# Designing a minibinder against a DUF5615 protein

## The target and its site

The target is a DUF5615 domain-containing protein from Uabimicrobium amorphum, and the sequence used here may represent one domain of it.

Target sequence: MIQYYFDIHVFGPVYDSLTKLGIDVLRGQDDGKDETADQNLLRRATELKRVLVTADKDFFEIASDFQNRGEYFCGIVYYRPIDITIRNMIEDLQLIAQLSEPEELCNLITFLPIRH

The binder is a helical miniprotein of 75 residues.

Starting design: GEEKEIEFLKRQAKNNFERADEFFERRGGSDDDERELDVIVERFYSNGSPDEIEEIARKIQRIFFRAFLRALRRQ

In silico complex, binder last:
Amino acid sequence: MIQYYFDIHVFGPVYDSLTKLGIDVLRGQDDGKDETADQNLLRRATELKRVLVTADKDFFEIASDFQNRGEYFCGIVYYRPIDITIRNMIEDLQLIAQLSEPEELCNLITFLPIRH
Amino acid sequence: GEEKEIEFLKRQAKNNFERADEFFERRGGSDDDERELDVIVERFYSNGSPDEIEEIARKIQRIFFRAFLRALRRQ
């Protein structure tokens, strides 16, 4: 089952609901990484074998840089708050966690929503 | 900057297409799914803004997940 690393801006109800559903989520604020630079956040998530969840478009350039130098990352799930409800975000993250293999997510970005 | 974003989004769209295409080859996607994918691929070779290329990557991913979830619900 995929495990997540949430950047500090992901809404608490998403974290609470996924945790209740048995999905393993670590938040950046609970990992002491609330002031960590974006590329180091991606490395930290990968060190913990977690897929990073973020709304920050800066990760497109960061992912490109990792890919260009052959640096592995466990993957990124990117969402836009304007495009997704909290309910749909929870459902999509649950589906990804339960149905995806790490090989399908690593070194890539997965866009939310996955079903719209 | 914008050039790196475009580079990434084109790579992402290509990877999403290859994943969908491989899935359809192995599992047999519907004719509608394959036709929709073909239409989107024609737009992939257009030079577009980052937003347009992202939309292409998202549509390809949606076609894949729709087909994948339908296959899982099969009795």

The site spans a target helix bearing Lys57, Phe60 and Ser64, a strand running from Leu108 to Phe111, the loop that follows it, and a helical patch around Leu99. In the starting design, binder helix 1 lies along the target helix and strand, while helix 3 runs from the target's Arg80 across Phe111 to Leu99.

Every structure and outcome here comes from prediction, and no binding has been measured. Each candidate is made from, and compared with, the best design so far, called the working design.

## Candidate 1: E54W and R58K

This variant's predicted affinity sinks far below that of the working design. Before the edits, binder Glu54 forms a salt bridge with target Arg80 and touches Phe60 and Phe111. Binder Arg58 rests against target Phe111 and hydrogen-bonds to the Leu112 backbone, though it sits near the like-charged Arg80.

The variant cannot be placed reliably on the target, so its contacts are unknown. Replacing an acid with a bulky indole could cost both charge pairing and fit, but the shorter lysine may also contribute. Neither edit is kept.

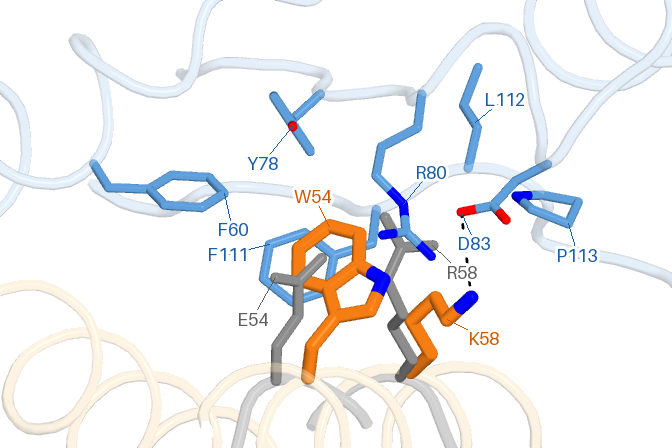
E54W and R58K near target Phe60, Arg80, Phe111 and Leu112, with old side chains in gray, new ones in orange and target residues in blue. Here and below, any dashes link polar atoms that lie close in one sampled model; the text goes by what most predictions agree on, which may be fewer bonds.

## Candidate 2: Q61D

Per the model, Q61D greatly enhances recognition of the target. In helix 3, binder Gln61 hydrogen-bonds to the backbone of target Phe111 and also leans on that residue. Asp61 keeps the hydrogen bond and gives up the packing. In helix 1, Leu9 now reaches target Phe111, while Gly1 and Lys4 lose contacts with the target helix.

A short carboxylate is a good acceptor for a backbone NH and has little flexibility to lose, which may let the binder settle better against the strand. Q61D enters the working design.

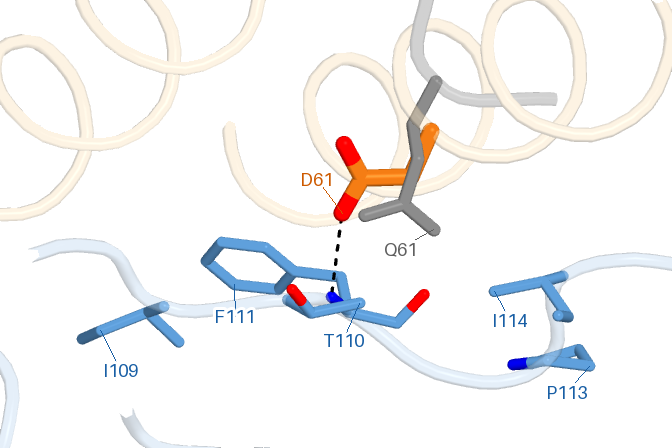
Q61D beside target Thr110, Phe111 and Pro113.

## Candidate 3: R62K and F68K

Following these edits, the binder is predicted to bind more strongly. Binder Arg62 lies against target Ile114 and His116, whereas Lys62 lies against Pro113 and Ile114. Further along helix 3, Phe68 touches target Leu99, Ser100 and Glu104. Lys68 stays against Leu99, hydrogen-bonds to its backbone and forms a salt bridge with Glu104.

Lysine seems suited to this mixed patch, offering a hydrocarbon stem to the leucine and a positive tip to the acid. The edits arrive together, however, so neither can take the credit alone. Both are carried forward.

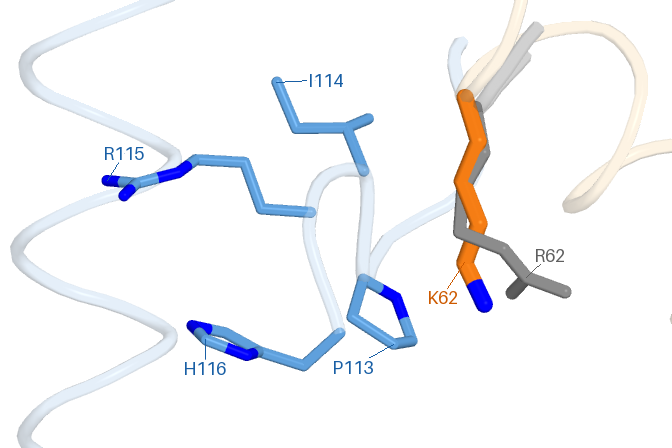
R62K beside the target loop from Pro113 to His116.

## Candidate 4: E5Q and F65Y

Predicted engagement of the target persists about unchanged with this pair. Binder Glu5 has a salt bridge with target Lys57, while the neutral Gln5 only grazes Lys57 and Phe60. Binder Phe65 sits among target Ile96, Thr110 and Ile114. Tyr65 keeps both isoleucines, loses Thr110 and hydrogen-bonds to Ser100.

The effects could each be small, or they could cancel. The working design stays as it is.

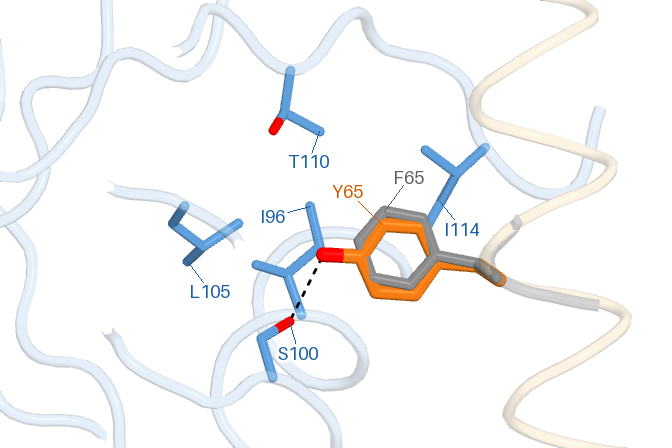
F65Y among target Ile96, Ser100, Thr110 and Ile114.

## Candidate 5: L9F

The predicted binding verdict for L9F is much worse. Binder Leu9, in helix 1, touches target Phe60 and Phe111, and Phe9 touches the same pair, so the contacts do not explain the loss. Possibly a broad, rigid ring fits this space less well than a branched aliphatic chain. Leu9 stays.

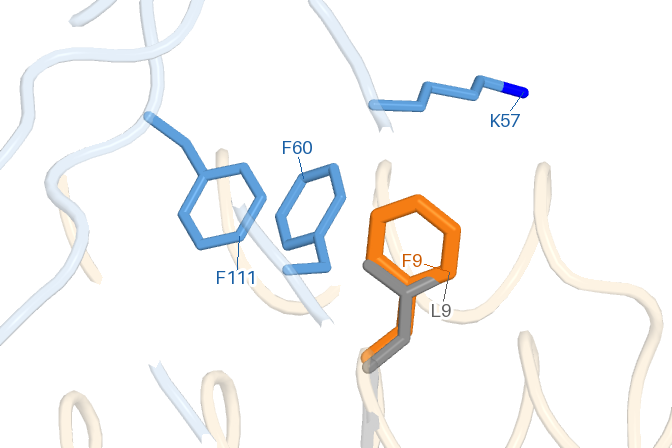
L9F beside target Lys57, Phe60 and Phe111.

## Candidate 6: A57Q

Compared with the working design, the binder carrying A57Q shows a loss of predicted affinity. Binder Ala57 in helix 3 meets target Phe111, as does its replacement. With Gln57 present, however, binder Gln12 and Glu54 both lose touch with Phe111.

The longer, polar side chain probably crowds its neighbors away from a ring they share. The edit is dropped.

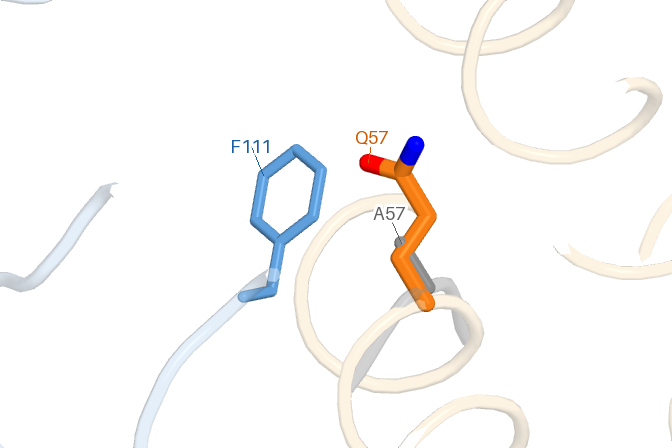
A57Q against target Phe111.

## Candidate 7: N16M

The N16M variant's predicted affinity falls well below the working design's. Binder Asn16 in helix 1 hydrogen-bonds to the backbone of target Ile109. Methionine cannot replace that bond and leans on Phe111 instead. Binder Gln12 picks up a bond to the Ile109 backbone, but Leu9 loses both target phenylalanines.

The exposed strand backbone appears to favor a short polar partner here, and the added bulk may also dislodge Leu9. Asn16 stays.

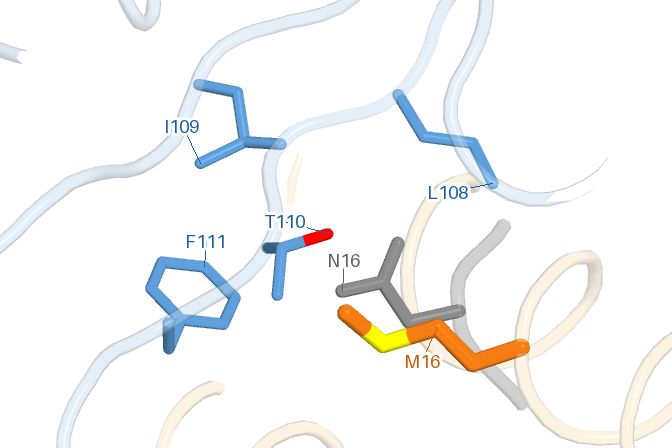
N16M beside the target strand from Leu108 to Phe111.

## Candidate 8: A57V and D61Q

According to the model, this pair probably impairs recognition of the target. Binder Val57 touches target Phe111, as alanine does. Gln61 retains the aspartate's contact with target Thr110 and its bond to the Phe111 backbone, and adds packing against Phe111. Binder Leu9 loses target Phe60.

Undoing Q61D could account for the loss by itself, so the effect of valine is uncertain. Neither edit is kept.

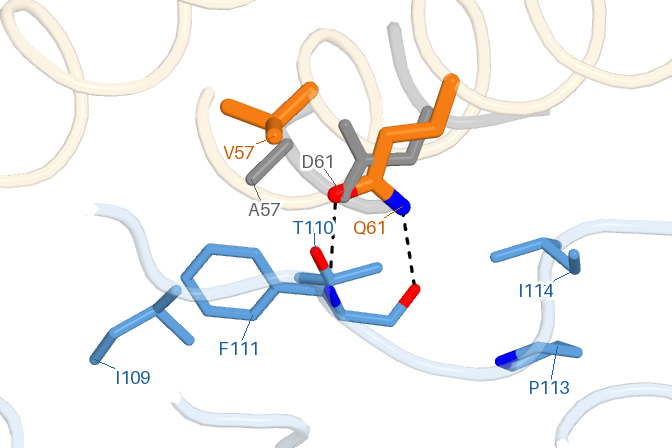
A57V and D61Q near target Thr110, Phe111 and Pro113.

## Candidate 9: E5Q

With E5Q alone, the binder is expected to bind about as strongly as before. Binder position 5 again trades its salt bridge with target Lys57 for glancing contact with Lys57 and Phe60, while binder Arg58 gains a bond to the backbone of target Pro113.

The ion pair seems dispensable, as is common where water competes for the charges. With no gain, the edit is not adopted.

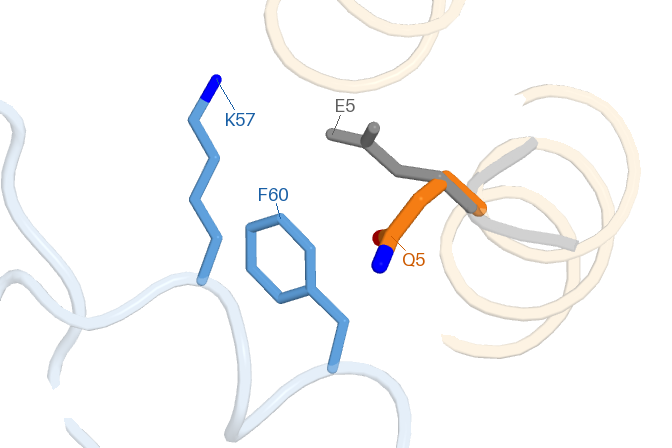
E5Q near target Lys57 and Phe60.

## Candidate 10: K4Q and F65Y

Modelled engagement of the target holds about level with these edits. Neither Lys4 nor Gln4 of the binder has a lasting target contact. Tyr65 again exchanges contact with target Thr110 for a hydrogen bond to Ser100.

A new hydrogen bond need not help, since the hydroxyl must give up water to make it. The working design is unchanged.

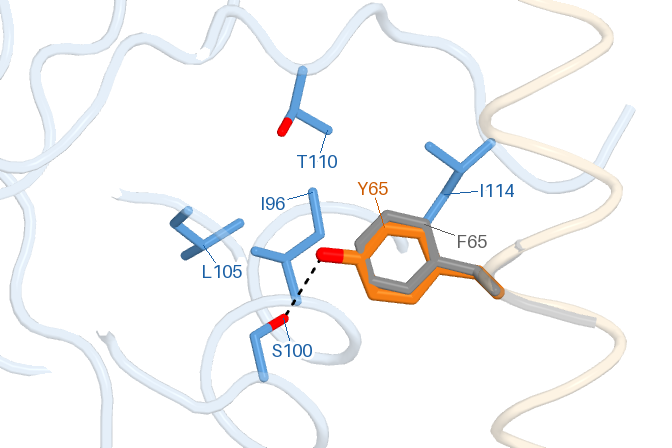
F65Y with target Ile96, Ser100, Thr110 and Ile114.

## Candidate 11: G1S and L9F

Predicted binding worsens sharply with this pair. Binder position 1 makes no persistent contact as glycine or serine. Phe9 keeps target Phe60 but loses Phe111, and helix 1 sheds the Glu5 salt bridge and the contacts of Arg11 and Gln12 with target Ser64.

L9F alone gives a similarly large loss, so it is the likely cause, perhaps by displacing the helix. Both edits are dropped.

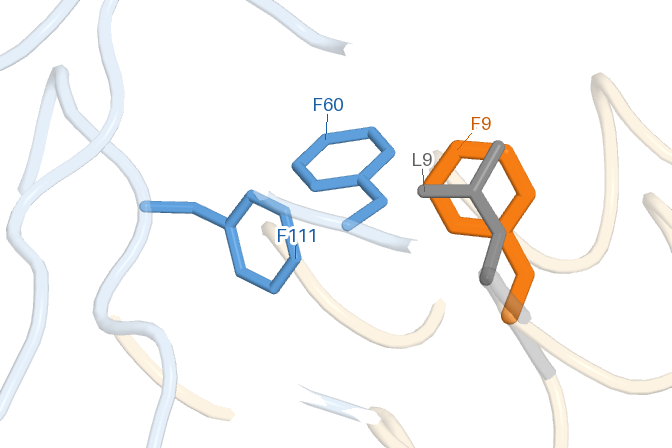
L9F near target Phe60 and Phe111.

## Candidate 12: F44Y and F65Y

Relative to the working design, this binder shows essentially no change in predicted affinity. Binder position 44, in helix 2, has no regular target contact with either ring. Tyr65 once more lies against target Ile96 and Ile114 and bonds to Ser100.

This patch appears to accept either aromatic residue. Neither edit is adopted.

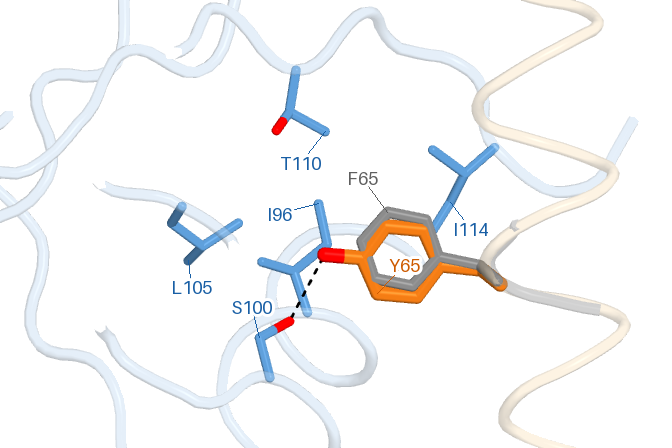
F65Y near target Ile96, Ser100, Leu105 and Ile114.

## Candidate 13: L9F and F65Y

This variant's predicted affinity drops below that of the working design. Binder Phe9 touches target Phe60 and Phe111, as leucine does, and Tyr65 again swaps Thr110 for Ser100. Helix 1 loses the same contacts with target Lys57 and Ser64 as in candidate 11.

The loss is milder than with L9F alone, and the contacts do not show why. Neither edit is kept.

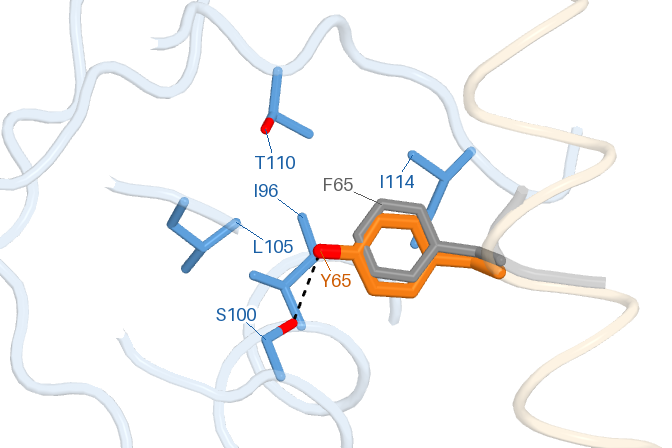
F65Y surrounded by target Ile96, Ser100, Thr110 and Ile114.

## Candidate 14: F8E

In the model, F8E probably leaves recognition of the target intact. Binder Phe8 lies against target Phe60, Glu61 and Ser64. Glu8 still touches Phe60 and Glu61, despite bringing like charges together. Binder Lys4 gains a salt bridge with target Glu61, and Arg11 loses its hydrogen bond to target Gln67.

The ring seems less important than its size suggests, although the new salt bridge may offset a cost. Phe8 stays.

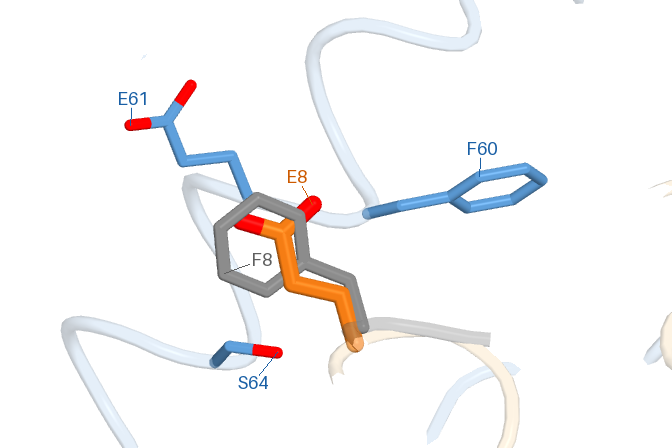
F8E beside target Phe60, Glu61 and Ser64.

## Candidate 15: K4Q and R43M

After these edits, the binder is predicted to hold the target about as strongly as before. Binder positions 4 and 43, in helices 1 and 2, have no sustained target contact before or after, which probably explains why removing their positive charges matters little. The edits are not adopted.

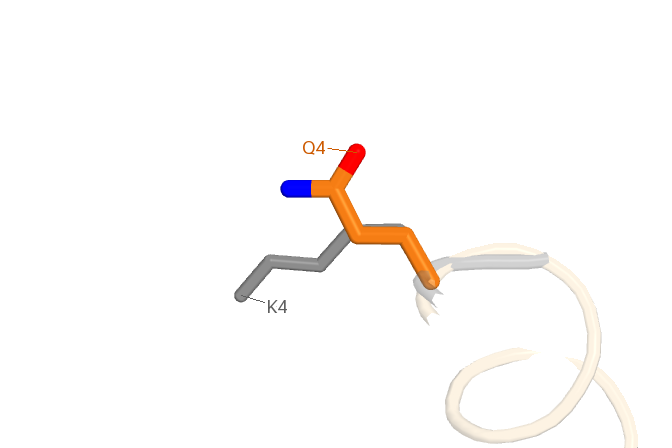
K4Q, with no target residue close enough to be drawn.

## Candidate 16: E2Y

Computed engagement of the target remains about the same with E2Y. Binder position 2, at the start of helix 1, has no stable target contact as glutamate or tyrosine. An aromatic ring presumably adds little without a surface to rest on. Glu2 stays.

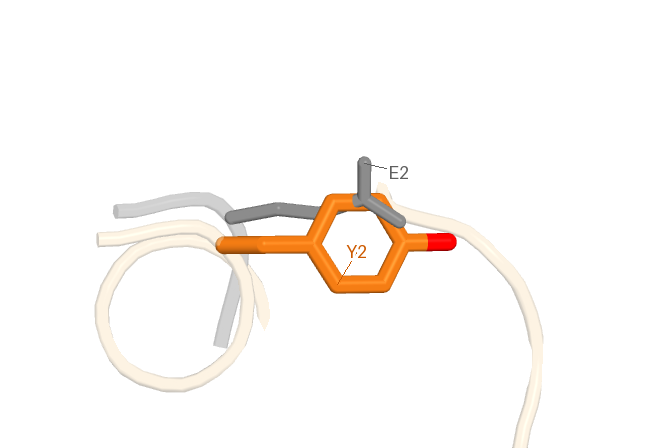
E2Y, with no target residue near enough to appear.

## Candidate 17: K4Q and E5Q

Predicted binding is steady with this pair. Binder position 4 still has no lasting contact, and Gln5 only brushes target Lys57 and Phe60 in place of the salt bridge. Binder Glu54 now pairs with target Lys57, which may compensate, though E5Q is also tolerated without that pairing. The working design is unchanged.

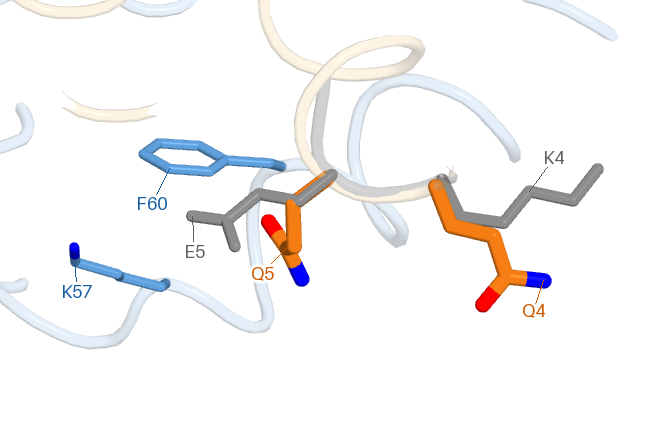
K4Q and E5Q near target Lys57 and Phe60.

## The overall best design

The best design is candidate 3, which carries Q61D, R62K and F68K. It is predicted to bind far better than the starting design, and its interface is modelled with confidence.

Final design: GEEKEIEFLKRQAKNNFERADEFFERRGGSDDDERELDVIVERFYSNGSPDEIEEIARKIDKIFFRAKLRALRRQ

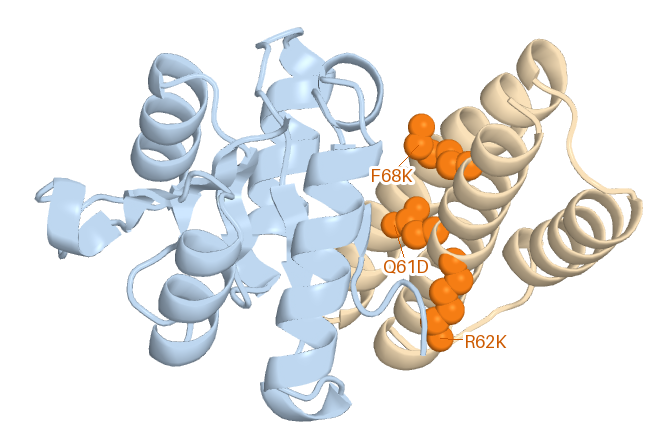
The whole final complex, with the target in pale blue, the binder in pale orange and side chains that differ from the start as orange spheres.

## What this target wants from a binder

The predictions favor a close fit around target Phe111 and its strand. On the binder, that means leucine at position 9 against target Phe60 and Phe111, and a small alanine at 57. It also means short polar side chains for the strand backbone, with Asn16 bonding to target Ile109 and Asp61 to Phe111.

Along helix 3, the predictions favor lysines at 62 and 68, tested only as a pair, with Lys68 meeting target Leu99 and Glu104. Either phenylalanine or tyrosine serves at 65, against target Ile96 and Ile114. Binder Glu54 and Arg58, which pair with target Arg80 and Asp83 in the final design, are best retained, although their separate roles are unresolved.

The edits to avoid, by these predictions, are phenylalanine at 9, methionine at 16, glutamine at 57 or 61, and E54W combined with R58K. Binder positions 2, 4, 5, 8, 43 and 44 tolerate the substitutions tried, without a predicted gain.